The target is a DUF302 domain-containing protein, or possibly one domain of it.

Target sequence: MYVHKKETNLSFEKAVDKVKEELKKEGFGVLSEIRVDKLFKEKLGLDMEEYVILGVCNPKFSSQLIGIDYDSGAFLPCNILVYIKGGKTYVSAMLPTKAMEVAENEKLLKVAEQVEEIVKRVVDRV

Starting minibinder sequence: SLKEEAERRARRILRAAKQAEPDDRPMYLTMAVELLVQMIEAEESGEMSSEDGEKFLEFMKGIFKEFKRLMS

This is the structural model for those sequences.
């Protein structure tokens, strides 16, 4: 399992707002936001239910990761997904420790574990 | 070419998604979406021609139809 996933009772819009609110409490900001449903409609003519990719970052942790290994930037930012499937809203986050396994660097994995605990909390509180 | 390299990468991503656990498939969709965005930007900057950009969009439409079927 490369993700931590939860079904929420919130609507899509409220779930996105809640993710951003919980991230802010943890010192994380949203650096990028890709509405996949809009991109697919506009560029490909494909319909899909609401789907967003949030690139999220906390400068404290990103500076630590880059300080350990400049190439760790290739694993940043962390992604949190909010999407509708079968009329239900899901929040899903990639686990930083799984993303960084290929680096085979214990110092990076220790920071990734701290980030992962925070990201799991954010997802669970949606 | 840039387009051909992107097409090969997209096929690898889809192949990996087919072999992955169902709950992990959104991660591969994310990779494919990011690739699409990168190539749209490459066309806008002139690194990829308008003709190649149009061909790439049609190719990726096929890729994402497969993702929709896979994740349904």
């Amino acid at each position: 399992m490369y993700v931590h996933k939860k079904e929420t009772n919130l609507s899509f819009e409220k779930a996105v707002d809640k993710v951003k609110e919980e991230l802010k409490k943890e010192g994380f900001g949203v650096l990028s936001e890709i509405r996949v449903d809009k991109l697919f409609k506009e560029k490909l003519g494909l319909d899909m239910e609401e789907y967003v990719i949030l690139g999220v970052c906390n400068p404290k942790f990103s500076s630590q990761l880059i300080g350990i290994d400049y190439d760790s930037g290739a694993f940043l930012p962390c992604n949190i997904l909010v999407y509708i499937k079968g009329g239900k809203t899901y929040v899903s986050a990639m686990l930083p420790t799984k993303a960084m396994e290929v680096a085979e660097n214990e110092k990076l994995l220790k920071v990734a574990e701290q980030v992962e605990e925070i990201v799991k909390r954010v997802v669970d509180r949606v | 070419s840039l387009k051909e390299e992107a097409e090969r990468r997209a096929r690898r991503i889809l192949r990996a998604a087919k072999q992955a656990e169902p709950d992990d498939r959104p991660m591969y969709l994310t990779m494919a979406v990011e690739l699409l965005v990168q190539m749209i930007e490459a066309e806008e900057s002139g690194e990829m021609s308008s003709e190649d950009g149009e061909k790439f969009l049609e190719f990726m439409k096929g890729i994402f139809k497969e993702f929709k079927r896979l994740m349904s």

All structures and changes in binding described here come from computational predictions, not from laboratory measurements.

## Round 1: M27F

With M27F, in the binder's second helix, the design is expected to be a stronger binder than the starting sequence. Met27 lies against target Tyr2 and Met94, whereas the new phenylalanine keeps only the Met94 contact. A rigid ring may suit this nonpolar spot better than a flexible methionine, though the contacts alone do not explain the gain. This variant becomes the reference, the best design so far, on which further mutations are made and judged.

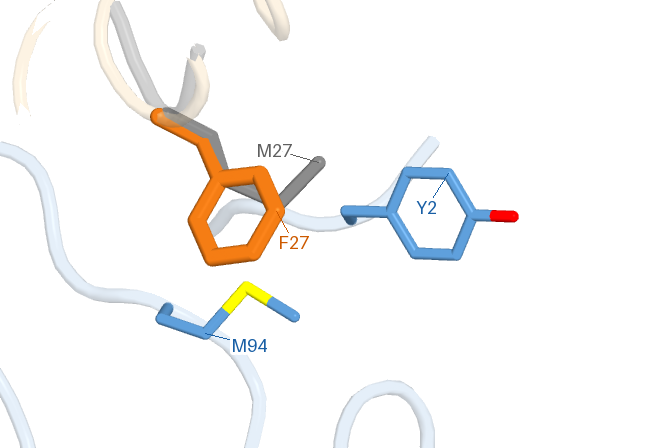
M27F beside target Tyr2 and Met94, with the old side chain in gray, the new one in orange and target residues in blue. These views use one predicted model apiece and draw its polar contacts as dashes; only those that persist from model to model count as bonds in the text.

## Round 2: V37A

V37A, further along helix 2, is expected to reduce affinity sharply. Val37 only grazes target Ile34 and Leu39, and alanine makes no lasting contact with either. Elsewhere, binder Phe27 picks up target Tyr2. The loss is large for such light contacts, so the valine may also help to cover this hydrophobic patch or support neighboring side chains. Val37 stays.

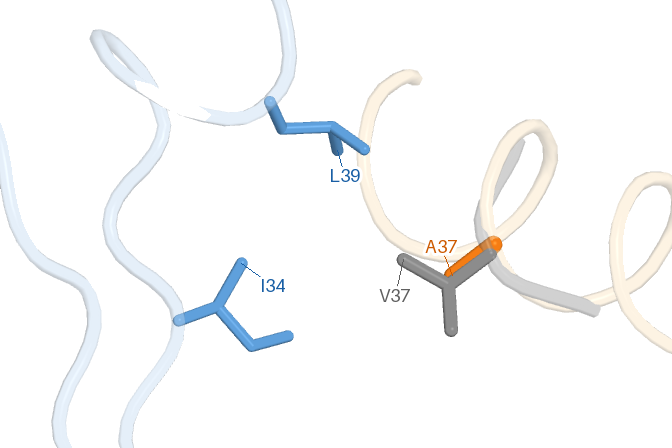
V37A with target Ile34 and Leu39.

## Round 3: D23Y and D24I

When D23Y and D24I are made together at the start of helix 2, predicted binding is greatly reduced. In the reference, Asp23 touches target Met1 and forms a salt bridge with target Lys5. Asp24 rests against target Met1 and Tyr2 and hydrogen bonds to the Tyr2 backbone.

The variant cannot be placed reliably on the target, so its contacts are unknown. Losing both carboxylates plausibly removes a polar anchor, but neither mutation can be blamed alone. Both aspartates are retained.

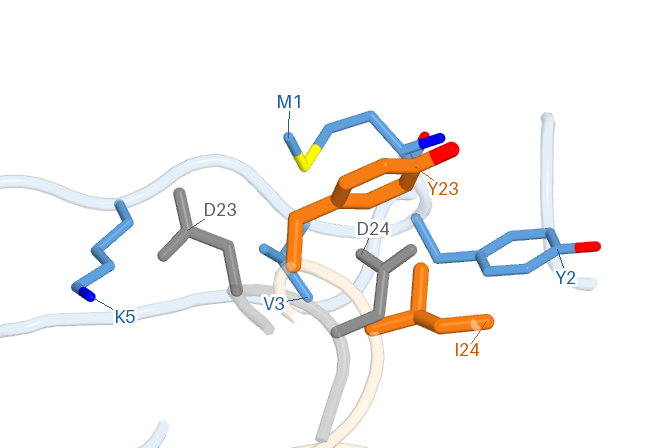
D23Y and D24I laid onto the reference pose, with target Met1, Tyr2, Val3 and Lys5.

## Round 4: E34L

The E34L variant is expected to be a weaker binder. Glu34, in the middle of helix 2, hydrogen bonds to target Asn79. Leucine has no polar group to do the same and only brushes target Ile34 and Asn79, so it probably gives up the bond for too little packing in return. The reference keeps Glu34.

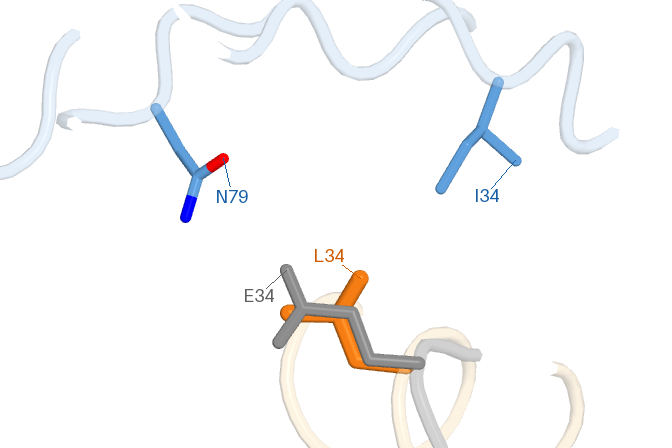
E34L near target Ile34 and Asn79.

## Round 5: L29F

L29F, also in helix 2, leaves predicted binding essentially unchanged. Leu29 sits against target Tyr51, and the larger ring reaches target Val36 and Phe40 as well. Binder Phe27 and Val37 gain packing with target Tyr2 and Ile34, respectively, while binder Pro26 loses it with target Tyr83. Touching more of the hydrophobic surface brings no evident benefit here, and the mutation is not kept.

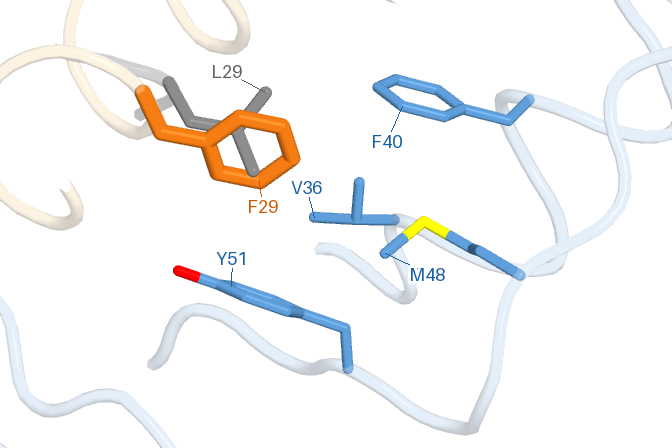
L29F among target Val36, Phe40, Met48 and Tyr51.

## Round 6: K68L

In helix 3, K68L is expected to enhance affinity. Lys68 donates a hydrogen bond to the backbone of Asp47 in a target loop, and leucine trades that bond for contact with the neighboring Met48. Binder Phe27 also gains target Tyr2, while binder Pro26 loosens from target Tyr83.

A surface hydrogen bond has to compete with water, so covering a nonpolar methionine may well be worth more. K68L joins M27F in the reference.

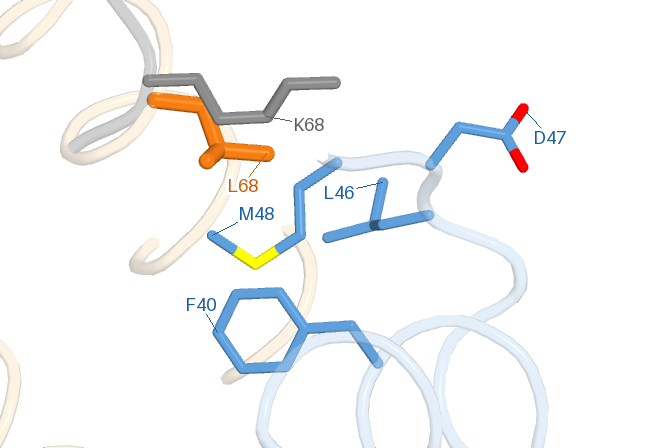
K68L with target Phe40, Leu46, Asp47 and Met48.

## Round 7: E34Q

Predicted binding is about the same with E34Q. Glutamine makes only a faint contact with target Asn79, without the hydrogen bond that glutamate forms. Neither that bond nor the negative charge therefore seems essential, and the cost of leucine in round 4 may owe more to placing a nonpolar group beside a polar amide. Glu34 remains.

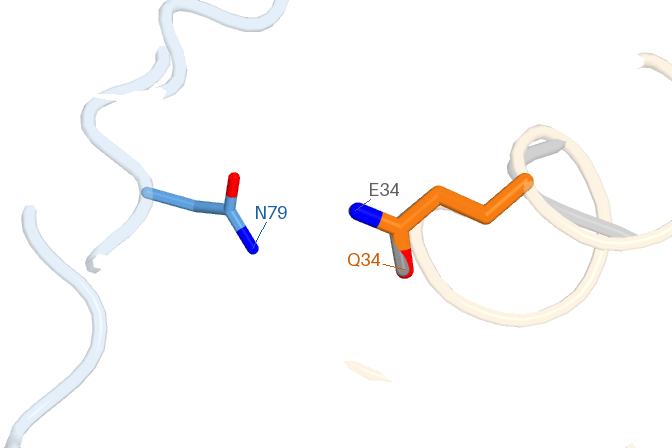
E34Q next to target Asn79.

## Round 8: L68A

Shortening the new leucine with L68A is expected to give a weaker binder. Alanine no longer reaches target Met48 and has no other consistent partner, although binder Pro26 regains its packing with target Tyr83. This supports the idea that leucine helps through its own nonpolar contact, beyond simply removing a lysine. Leu68 is retained.

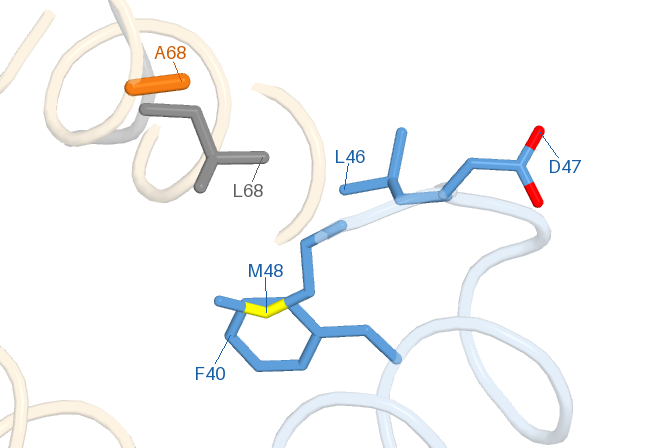
L68A with target Phe40, Leu46, Asp47 and Met48.

## Round 9: E34L and V37I

Combining E34L with V37I is expected to have little effect on affinity. Leu34 again loses the hydrogen bond to target Asn79 and only skims target Ile34. Ile37, one carbon larger than valine, turns light contacts with target Ile34 and Leu39 into proper packing.

Since E34L alone is unfavorable in round 4, the isoleucine may be compensating, although that round uses an earlier reference and V37I is not tested alone. Neither mutation is carried forward.

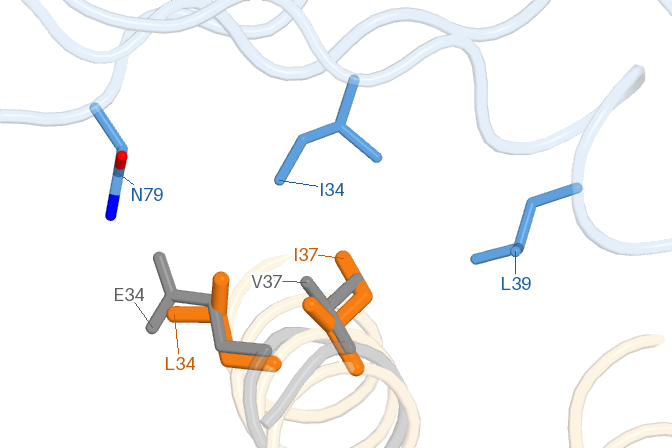
V37I and E34L facing target Ile34, Leu39 and Asn79.

## Round 10: F64R

F64R, in helix 3, is expected to make a far weaker binder. Phe64 lies against Phe40 and Leu44 on a target helix, and with arginine there the complex has no dependable predicted arrangement. The likely cause is the cost of burying a charged group against hydrophobic side chains that cannot replace the water around it. The mutation is dropped.

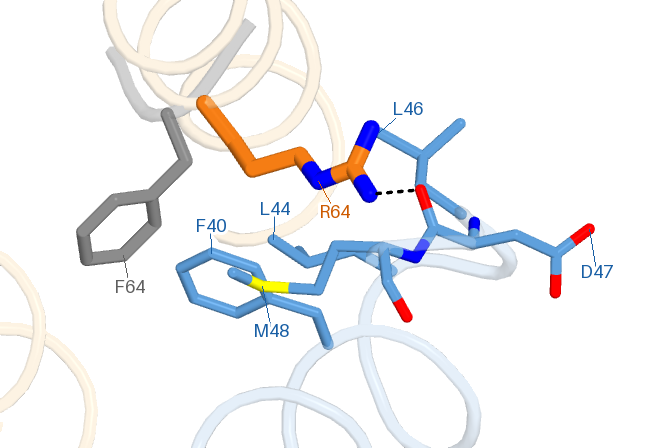
F64R with target Phe40, Leu44, Leu46, Asp47 and Met48.

## Round 11: T30E and L57I

With T30E in helix 2 and L57I in helix 3, predicted binding is much reduced. Glu30 keeps the threonine's contact with target Ile53 and adds packing and a hydrogen bond with target Asn79. Leu57 sits against target Leu44, whereas Ile57 only just reaches target Lys43 and Leu44. Binder Pro26 gains contact with target Tyr83.

A carboxylate beside a hydrophobic strand residue may cost more than its hydrogen bond returns, and looser packing at position 57 may also matter. The two effects cannot be separated, and both mutations are discarded.

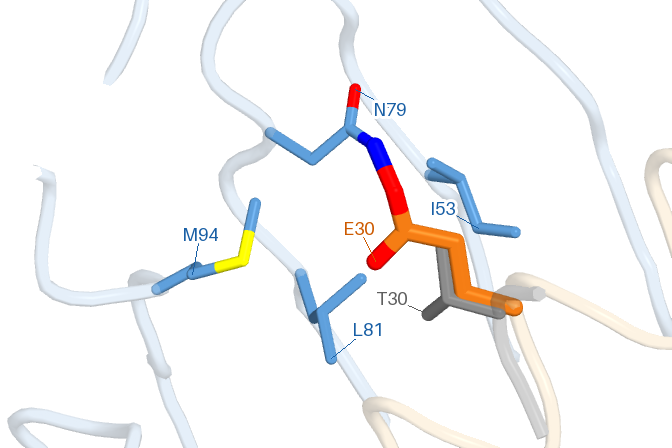
T30E with target Ile53, Asn79, Leu81 and Met94.

## Round 12: Y28I

The helix 2 mutation Y28I is expected to leave affinity about where it is. Tyr28 has a marginal contact with target Tyr2, and isoleucine has no stable contact at all. Binder Pro26 gains a backbone hydrogen bond to target Tyr51 and packing with target Tyr83, while binder Phe27 loses target Tyr2. Position 28 appears peripheral, and the tyrosine stays.

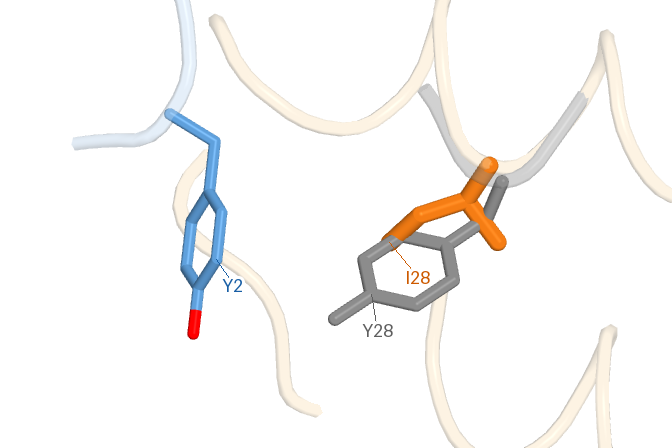
Y28I near target Tyr2.

## Round 13: P26E and F64V

Together, P26E in helix 2 and F64V in helix 3 are expected to enhance affinity. Pro26 only grazes Tyr51, Leu81 and Tyr83 on the target's strands. Glu26 settles against target Val3, Lys5, Leu81 and Tyr83, forming a salt bridge with Lys5 and hydrogen bonds with Tyr83 and Ser92. An amine and hydroxyl groups are natural partners for a carboxylate.

Val64, though smaller than phenylalanine, keeps target Phe40 and Leu44 and adds Leu46. Binder Leu29 and Leu36 both gain target Phe40, while binder Lys61 loses a hydrogen bond to the backbone of target Leu44. The polar network is an attractive explanation, but the repacking could contribute too. Both mutations enter the reference.

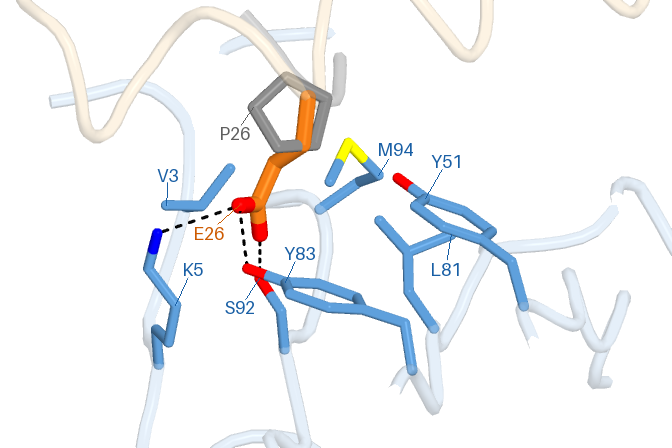
P26E among target residues including Val3, Lys5, Leu81, Tyr83 and Ser92.

## Round 14: E26D

Predicted binding is practically unchanged by E26D. The shorter aspartate gives up packing with target Val3 and Lys5 but preserves the Lys5 salt bridge, the hydrogen bonds to Tyr83 and Ser92, and the packing with Leu81 and Tyr83. Binder Asp23 exchanges its own salt bridge with target Lys5 for a backbone hydrogen bond. The carboxylate seems to matter more than the length of the chain carrying it. Glu26 is kept.

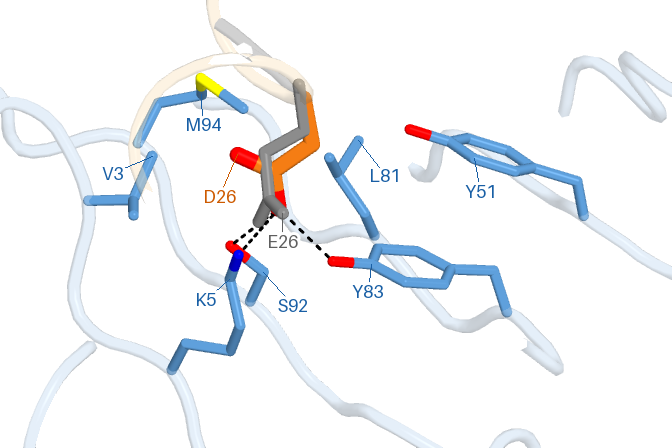
E26D among target residues including Val3, Lys5, Leu81, Tyr83 and Ser92.

## Round 15: E26K and K65I

A variant carrying E26K and, in helix 3, K65I is expected to be a much weaker binder. Lys26 lies against target Tyr51 and Tyr83, but it loses the glutamate's salt bridge and hydrogen bonds and brings a positive charge close to target Lys85. Ile65 contacts target Leu46 just as Lys65 does. The charge reversal is thus the likelier cause, though it is not tested alone. Neither mutation is adopted.

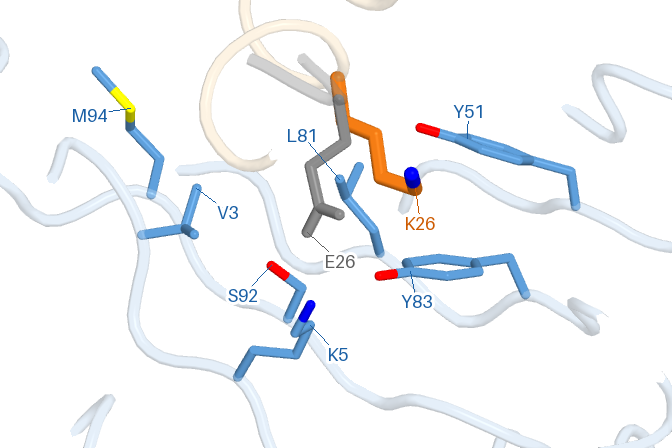
E26K among target residues including Lys5, Tyr51, Tyr83 and Ser92.

## Round 16: D24M and F27I

Making D24M and F27I together leaves predicted binding much the same. Met24 still touches target Tyr2 but loses the aspartate's backbone hydrogen bond there and its contact with target Met1. Ile27 keeps target Met94 and swaps Tyr2 for Val3.

Binder Asp23 now bonds to the backbone of target Tyr2 in place of its salt bridge with target Lys5, which may cushion the change. Binder Leu36 gains target Leu44, while binder Glu26 and Tyr28 lose packing with target Lys5 and Tyr2, respectively. Asp24 appears replaceable in this setting, but the reference stands.

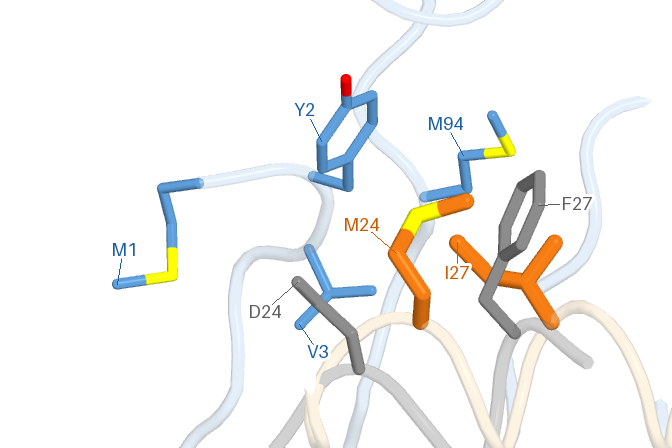
F27I and D24M with target Met1, Tyr2, Val3 and Met94.

## Round 17: V64T

V64T is expected neither to enhance nor to reduce affinity appreciably. Threonine has nearly the shape of valine and meets the same target residues, Phe40, Leu44 and Leu46. Set beside the arginine of round 10, this suggests that the patch accepts a small neutral hydroxyl group far more readily than a long, charged side chain. Val64 remains.

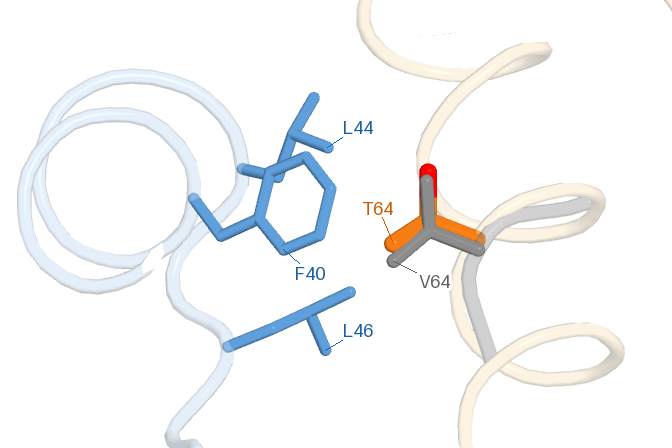
V64T against target Phe40, Leu44 and Leu46.

## Round 18: T30S

With T30S, predicted binding is reduced. Thr30 rests on target Ile53, while serine makes only glancing contacts with target Ile53 and Leu81. Binder Glu26 also loses its packing with target Lys5. Because serine keeps the hydroxyl and lacks the methyl group, that small nonpolar contact is probably what threonine contributes. Thr30 stays.

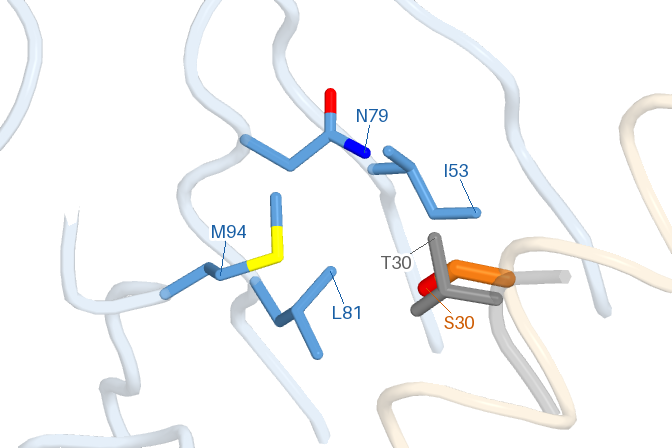
T30S with target Ile53, Asn79, Leu81 and Met94.

## The final design and what the target favors

The best design overall is the reference from round 13, which carries P26E, M27F, F64V and K68L. It is expected to be a far stronger binder than the starting design, and its interface is predicted with confidence.

Final sequence: SLKEEAERRARRILRAAKQAEPDDREFYLTMAVELLVQMIEAEESGEMSSEDGEKFLEFMKGIVKEFLRLMS

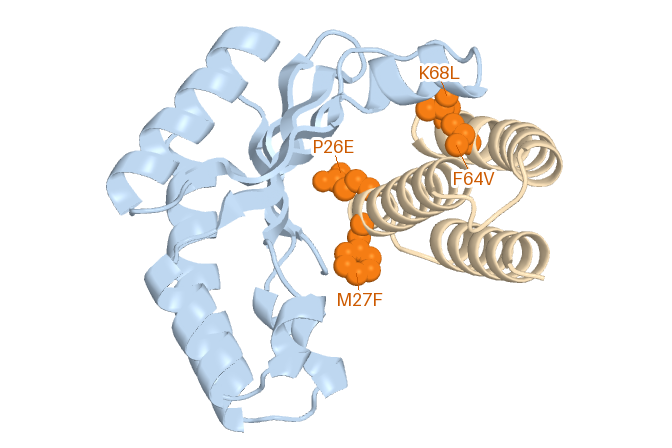
The whole final complex, with the target in pale blue, the binder in pale orange and the side chains that differ from the start as orange spheres.

The predictions favor a broad nonpolar face on helices 2 and 3. Binder Leu29, Val33, Leu36 and Val64 gather around target Phe40, and binder Ile40 and Leu57 extend the contact to target Lys43 and Leu44, although several of these positions are never varied. Position 64 accommodates phenylalanine, valine or threonine. Leucine is favored at 68, where it reaches target Met48, and phenylalanine is preferred to methionine at 27, beside target Met94. Small branched side chains also count: threonine at 30 against target Ile53, and valine or perhaps isoleucine at 37 by target Ile34 and Leu39.

Near the start of helix 2, the predictions favor acidic residues. Glutamate or aspartate at 26 engages target Lys5, Tyr83 and Ser92, with binder Asp23 and Asp24 holding the beginning of the target chain. Further along, position 34 does equally well with glutamate or glutamine near target Asn79.

The predictions argue against arginine at 64, leucine at 34 on its own, and trimming the side chains at 30, 37 or 68. On the less direct evidence of paired mutations, they also disfavor lysine at 26, glutamate at 30 together with isoleucine at 57, and replacing both aspartates at 23 and 24 with bulky uncharged residues.